User: The target is a Pseudomonas protein containing an outer membrane protein assembly factor BamE domain: MSRLSFLGAGVLGCVAACTNLSSTYRDEPLVAQVHKGMSIEQVRQIGGEPLRTSPRNVSPGSCDDYRLSGVQPYHVAFDADGRVAARGFINCEAFERADYQRLHPVREGGY
The starting design is an 88-residue minibinder: QDEDDEFFLDEDEYDYYIIVQFELIREQAQQLGYSRQQIRQAYQAAYRQMTQNFARALRRTSSPRARRRIRRYRRIFDRNYRRAMRRQ

Backbone model:
């Protein structure tokens, strides 16, 4: 058994796990009730105080970090008007890097 | 039909999630001292596993709407795999 296969399979077994994340956490208030266009205040009334709030650097706005059931990272990102623009099962740091990569698809760094 | 929509990840949410998964593979491999070639091999292992997962999902799914969603997720995954490989 290759450690490289184990590493890749472990992390990316989550296409099924991404479907399972939605099912597993579907009753969490943040997952069930937050949608695009909600205000920061509405989201915090739904999910409580976030673990931290970070500025967004790729797009204007902010991003709130949560942890569902104490274990699962979950973010809610807001636009410049304080309205939900994105949410998902990653933390804000990862979201910012992914947002940057979406806008810069060319190769970076050395080979 | 409506129960098949219990899945709240829209395509943008899925896109971000997959980008992050490839970054996690790279970061963990780099922390373990793996080379660029070993990182590519880890991506290829993930690709093989995910190809099997999509095939299984399509075999288990008869709803046309759910099948279309699985195929769109596969396209998003494949695009991100190609981009991740290109970055290495």
């Amino acid at each position: 058994m290759s450690r490289l296969s184990f590493l890749g399979a472990g992390v990316l077994g989550c296409v099924a796990a991404c479907t399972n994340l939605s099912s597993t956490y579907r009753d969490e208030p943040l997952v069930a009730q937050v949608h695009k266009g909600m205000s920061i205040e509405q989201v915090r009334q739904i999910g409580g105080e976030p673990l931290r709030t970070s500025p967004r650097n790729v797009s204007p706005g902010s991003c709130d970090d949560y942890r569902l059931s104490g274990v699962q990272p979950y973010h809610v990102a807001f636009d410049a008007d304080g309205r939900v623009a994105a949410r998902g099962f990653i933390n804000c740091e990862a979201f910012e890097r992914a947002d940057y990569q979406r806008l810069h698809p060319v190769r970076e760094g050395g080979y | 039909q409506d129960e098949d929509d219990e899945f709240f990840l829209d395509e943008d949410e899925y896109d971000y999630y997959i980008i992050v998964q490839f970054e996690l593979i790279r970061e963990q491999a780099q922390q373990l001292g793996y080379s660029r070639q070993q990182i590519r091999q880890a991506y290829q292992a993930a690709y093989r596993q995910m190809t099997q997962n999509f095939a299984r999902a399509l075999r288990r799914t008869s709803s046309p709407r759910a099948r279309r969603r699985i195929r769109r997720y596969r396209r998003i995954f494949d695009r991100n795999y190609r981009r991740a490989m290109r970055r290495q």
Where do they meet?

Expert: Binder helix 2 lies against the target's helical stretches from L7 to L21 and A94 to R102, with I90 nearby. Helix 3 meets target L4 through V15, and helix 4 reaches toward H104. All structures here are computed, and each change in binding reflects how a model rates the interface, not a measurement.

User: What does R83->Q do in binder helix 4?

Expert: Predicted binding is weaker. The arginine only grazes target P105, while the glutamine finds no lasting partner and the binder sits differently. So slight a contact hardly explains the drop. The starting sequence remains the working design.

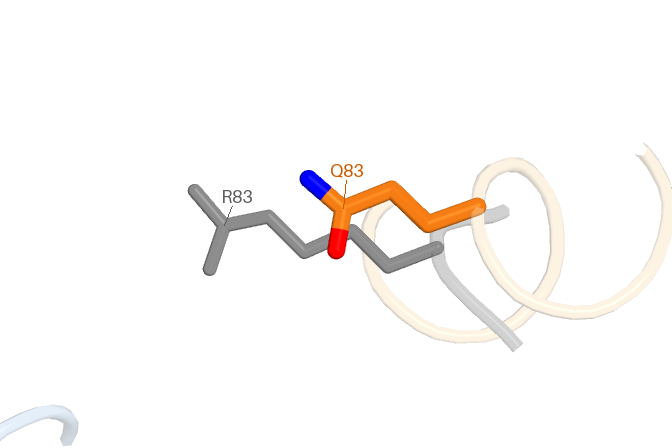
R83->Q, with the old binder laid onto the new pose and no target residue near enough to draw; close-ups show old side chains gray, new ones orange and target residues blue. Throughout, dashed lines are the polar contacts of just the one model drawn; a bond that most other predictions lack is treated as absent in the text.

User: And M50->A, in helix 3?

Expert: It ranks far worse. Methionine rests against target L12 and V15, whereas alanine just brushes A16. The binder shifts, and its I25 loses target V11. This greasy patch probably needs a longer side chain.

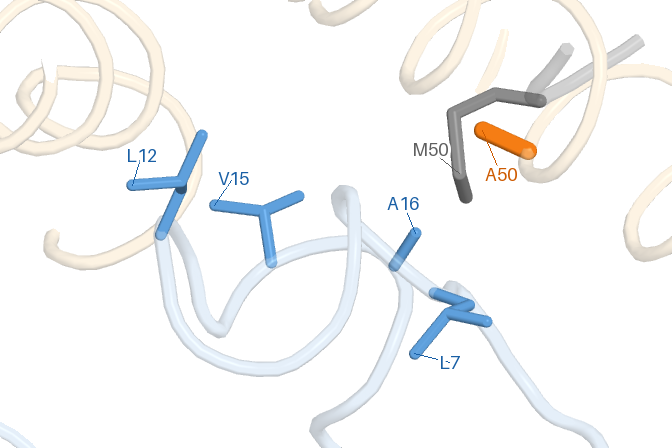
M50->A with target L7, L12, V15 and A16.

User: How does I19->L fare in helix 2?

Expert: Predicted binding is greatly reduced. Isoleucine nestles against target A98, Q101 and R102; with leucine, the model cannot place the binder reliably. The two are the same size but branch differently, so shape may matter.

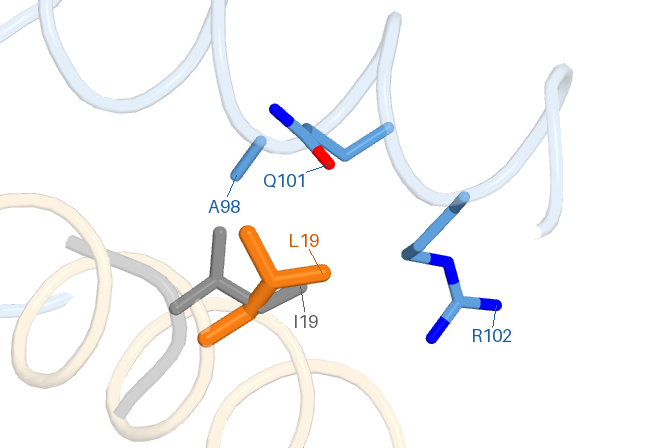
I19->L with target A98, Q101 and R102.

User: What about Q21->M, on the same helix?

Expert: By the model, it is much less likely to bind. Glutamine lies against target V11, L12 and C14. Methionine might seem suited to those nonpolar neighbors, yet its placement is uncertain, and the contacts do not say why.

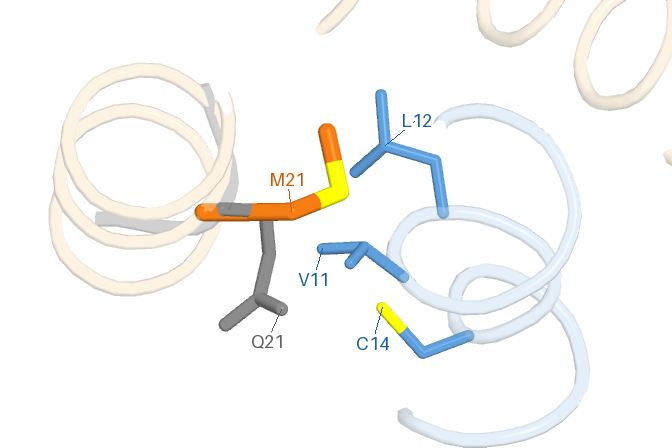
Q21->M laid onto the earlier design's pose, with target V11, L12 and C14.

User: What happens with M50->G?

Expert: This ranks worse. Glycine keeps no regular contact with the target, giving up L12 and V15, and the binder shifts. As with alanine, lost nonpolar bulk is a likely cause, though it leaves unexplained why glycine costs less.

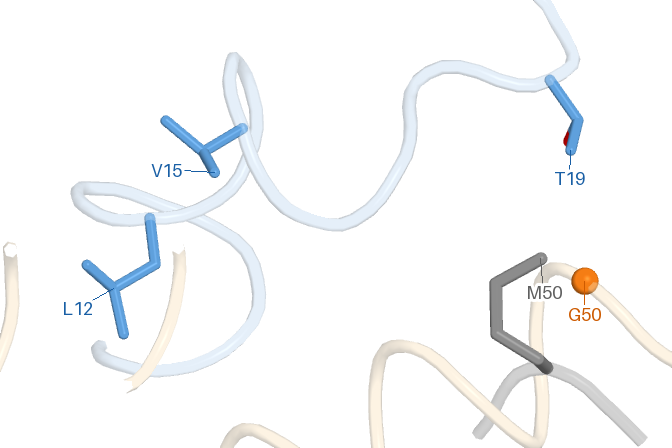
M50->G with target L12, V15 and T19.

User: And Q28->E, in helix 2?

Expert: Predicted binding is essentially unchanged. Both side chains lean on target L7, presumably through their matching carbon stems, so the charge at the tip seems to matter little. The working design keeps glutamine.

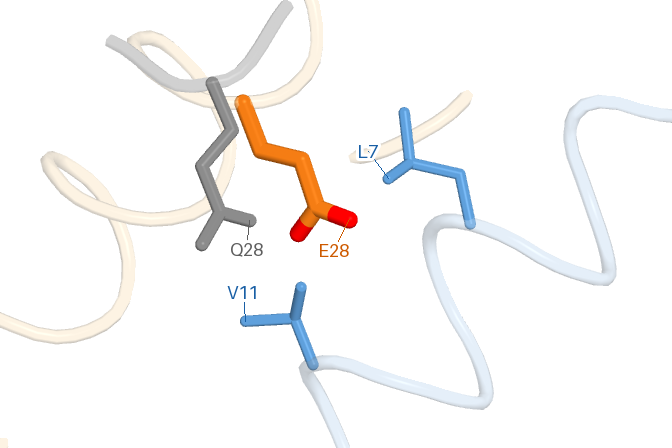
Q28->E with target L7 and V11.

User: How does I19->K compare?

Expert: It ranks far worse. No dependable arrangement replaces isoleucine's fit against target A98, Q101 and R102. Lysine has a different shape and would also bring positive charge near that arginine.

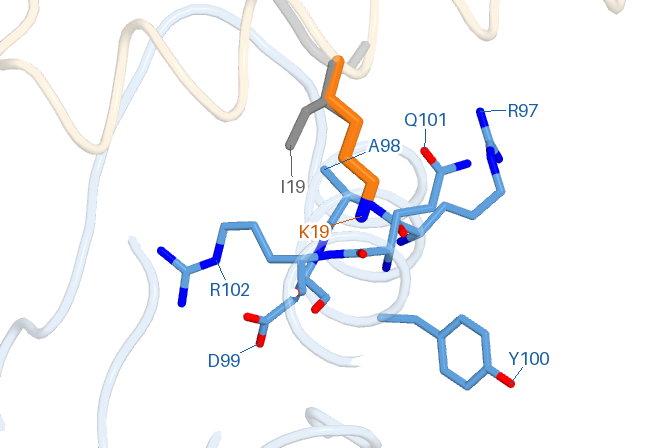
I19->K laid onto the earlier design's pose, with target R97 through R102.

User: What does E23->I do in helix 2?

Expert: Predicted binding is stronger. Glutamate touches and hydrogen-bonds to target Q101. Isoleucine gives up the bond but lies against both Q101 and R97. Covering the carbon portions of these long polar residues may be worth more than that hydrogen bond. The mutation joins the working design.

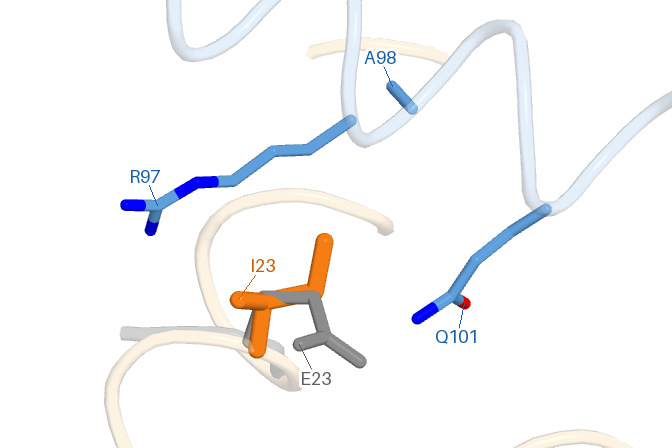
E23->I with target R97, A98 and Q101.

User: From there, what about Y17->M?

Expert: It ranks far below the working design. Tyrosine spans target C18, L21 and I90, while methionine holds only C18. Binder Y16 also loses its hydrogen bond to target D99. A broad ring seems needed to bridge these separate parts of the target chain.

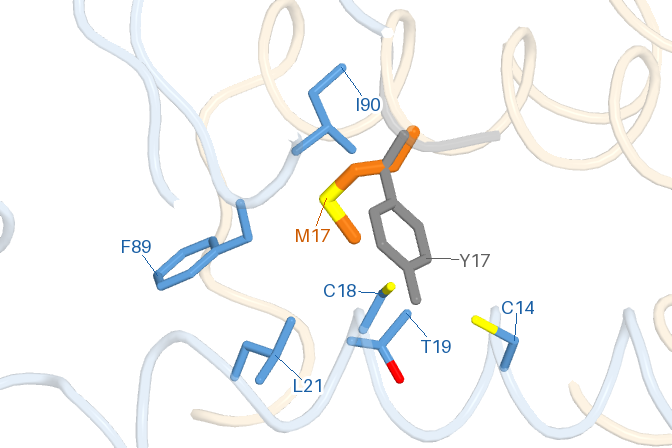
Y17->M with target C14, C18, T19, L21, F89 and I90.

User: And A45->H, in helix 3?

Expert: The ranking is about the same. Alanine has no consistent partner, and histidine only skims target G8 and L12. Binder A42 gains target L7, and Q49 takes over L12 from A46, apparently an even trade. The mutation is not kept.

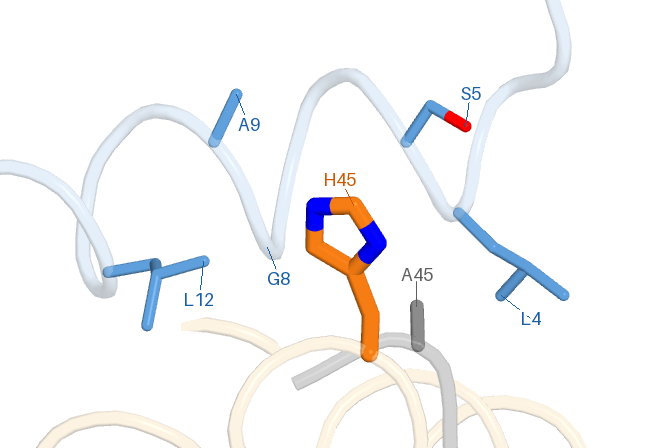
A45->H with target L4, S5, G8, A9 and L12.

User: What comes of I19->T?

Expert: Predicted binding is much weaker. Threonine branches like isoleucine but is smaller and polar, and of target A98, Q101 and R102 it retains only a faint touch on A98. The binder shifts, and its R86 leaves target V106. Branching alone appears insufficient.

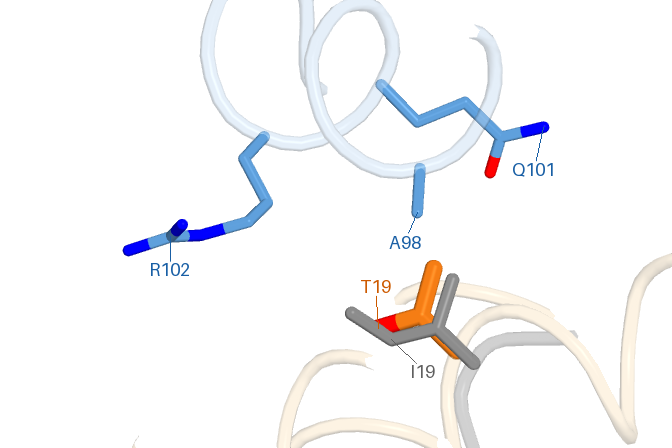
I19->T with target A98, Q101 and R102.

User: How about Y16->L, also in helix 2?

Expert: The model makes it far less likely to bind. Tyrosine sits against target F95, A98, D99 and R102, hydrogen-bonding to D99 and R102. Leucine still reaches F95, A98 and R102 but forms neither bond, suggesting that nonpolar contact is not enough here.

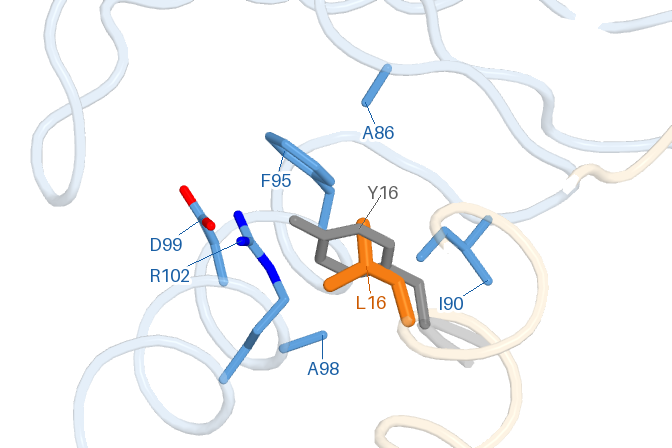
Y16->L with target A86, I90, F95, A98, D99 and R102.

User: And I19->W?

Expert: Predicted binding is sharply reduced, and the model settles on no trustworthy placement. Tryptophan may be too bulky for the space by target A98, Q101 and R102. Together with leucine, lysine and threonine, it points to a need for isoleucine's particular size and shape.

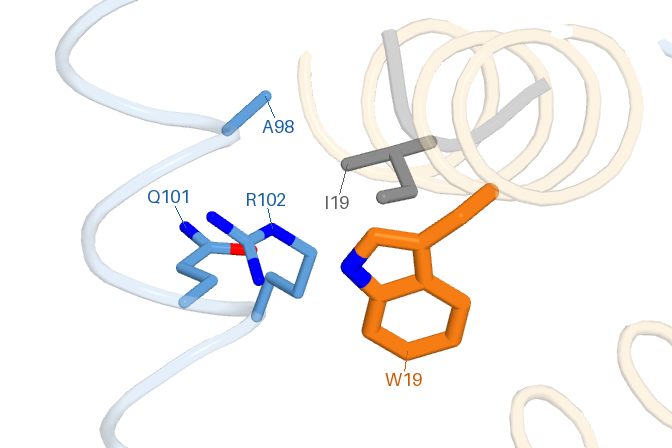
I19->W with target A98, Q101 and R102.

User: What does Y16->W give?

Expert: A far worse ranking. The binder's position becomes uncertain, so no new contacts can be trusted. Tryptophan is aromatic but larger and, like leucine, lacks the hydroxyl that probably suits tyrosine to target D99 and R102.

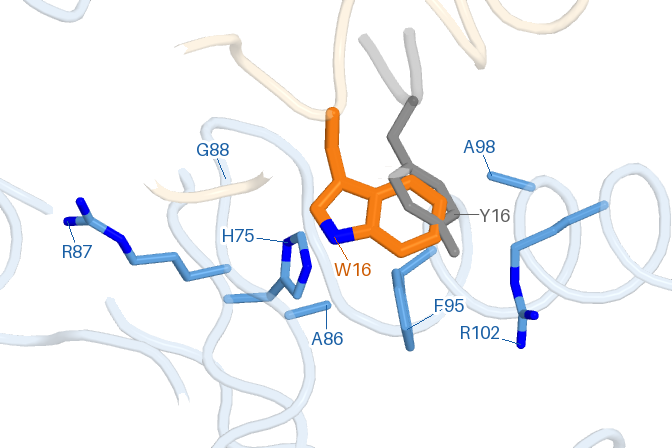
Y16->W with target H75, A86, R87, G88, F95, A98 and R102.

User: What does R83->Q do with I23 in place?

Expert: Predicted binding is improved. Here arginine contacts target V106, while glutamine lies against both P105 and V106 and hydrogen-bonds to the V106 backbone. Binder Y34 also gains target R3. The same mutation ranks worse in the first step, so E23->I may position helix 4 where the shorter amide can reach this loop. It enters the working design.

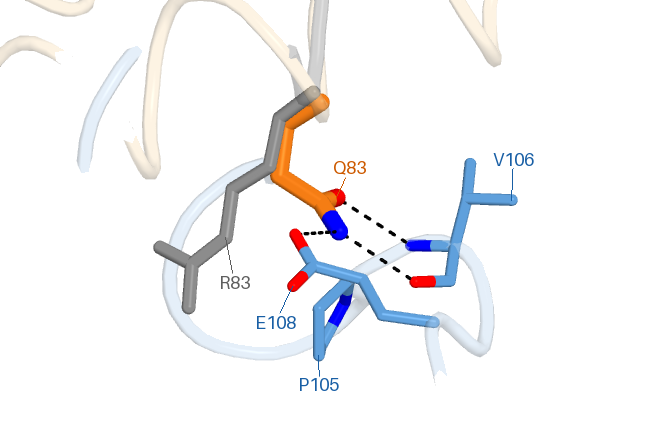
R83->Q with target P105, V106 and E108.

User: And D5->Q, in helix 1?

Expert: Predicted binding holds about level. Neither residue steadily engages the target. Contacts shuffle elsewhere, with the salt bridge to target E108 passing from binder R82 to R86, for no clear gain. D5 stays.

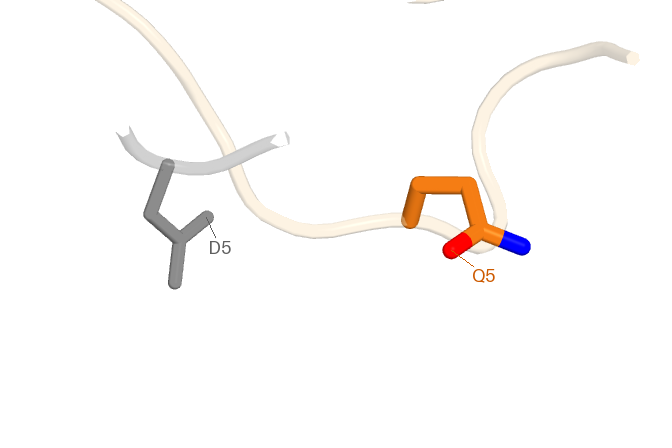
D5->Q, with the old binder laid onto the new pose and no target residue near enough to draw.

User: How does A42->M do in helix 3?

Expert: It ranks much the same. Alanine touches target L7, and methionine adds L4. However, binder Q41 loses L4 and R82 loses its salt bridge to target E108, which may offset the addition. Alanine is retained.

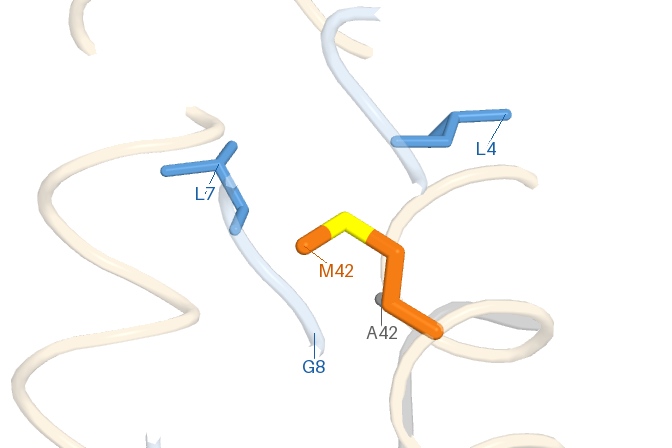
A42->M with target L4, L7 and G8.

User: Which design comes out best overall?

Expert: The one carrying E23->I/R83->Q, which ranks far better than the start and has a confidently predicted interface: QDEDDEFFLDEDEYDYYIIVQFILIREQAQQLGYSRQQIRQAYQAAYRQMTQNFARALRRTSSPRARRRIRRYRRIFDRNYRQAMRRQ

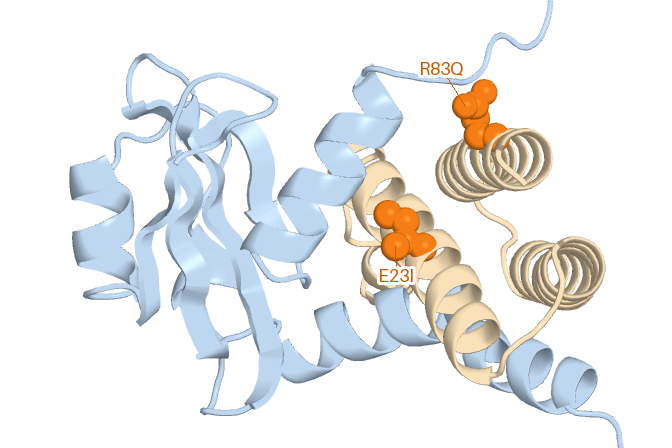
The final complex, with the target pale blue, the binder pale orange and side chains that differ from the start as orange spheres.

User: So what does this target want from a binder?

Expert: The predictions favor an interface built on binder helix 2. Y16 offers a ring to target F95 and A98 and hydrogen bonds to D99 and R102, and Y17 bridges C18, L21 and I90. Position 19 prefers isoleucine against target A98, Q101 and R102, position 21 prefers glutamine to methionine beside C14, and position 23 gains from a nonpolar side chain along R97 and Q101.

Beyond that helix, the model favors a long nonpolar residue at binder position 50, against target V15, and glutamine at 83 to bond with the target's V106 backbone, though that benefit appears only alongside I23. Binder positions 5, 28, 42 and 45 tolerate the mutations tried without gaining from them.

The predictions argue against shrinking M50, replacing either of those tyrosines, or swapping I19, even for leucine. Extra bulk or greasiness alone brings no dependable gain; each side chain seems to need the shape and chemistry of its own patch.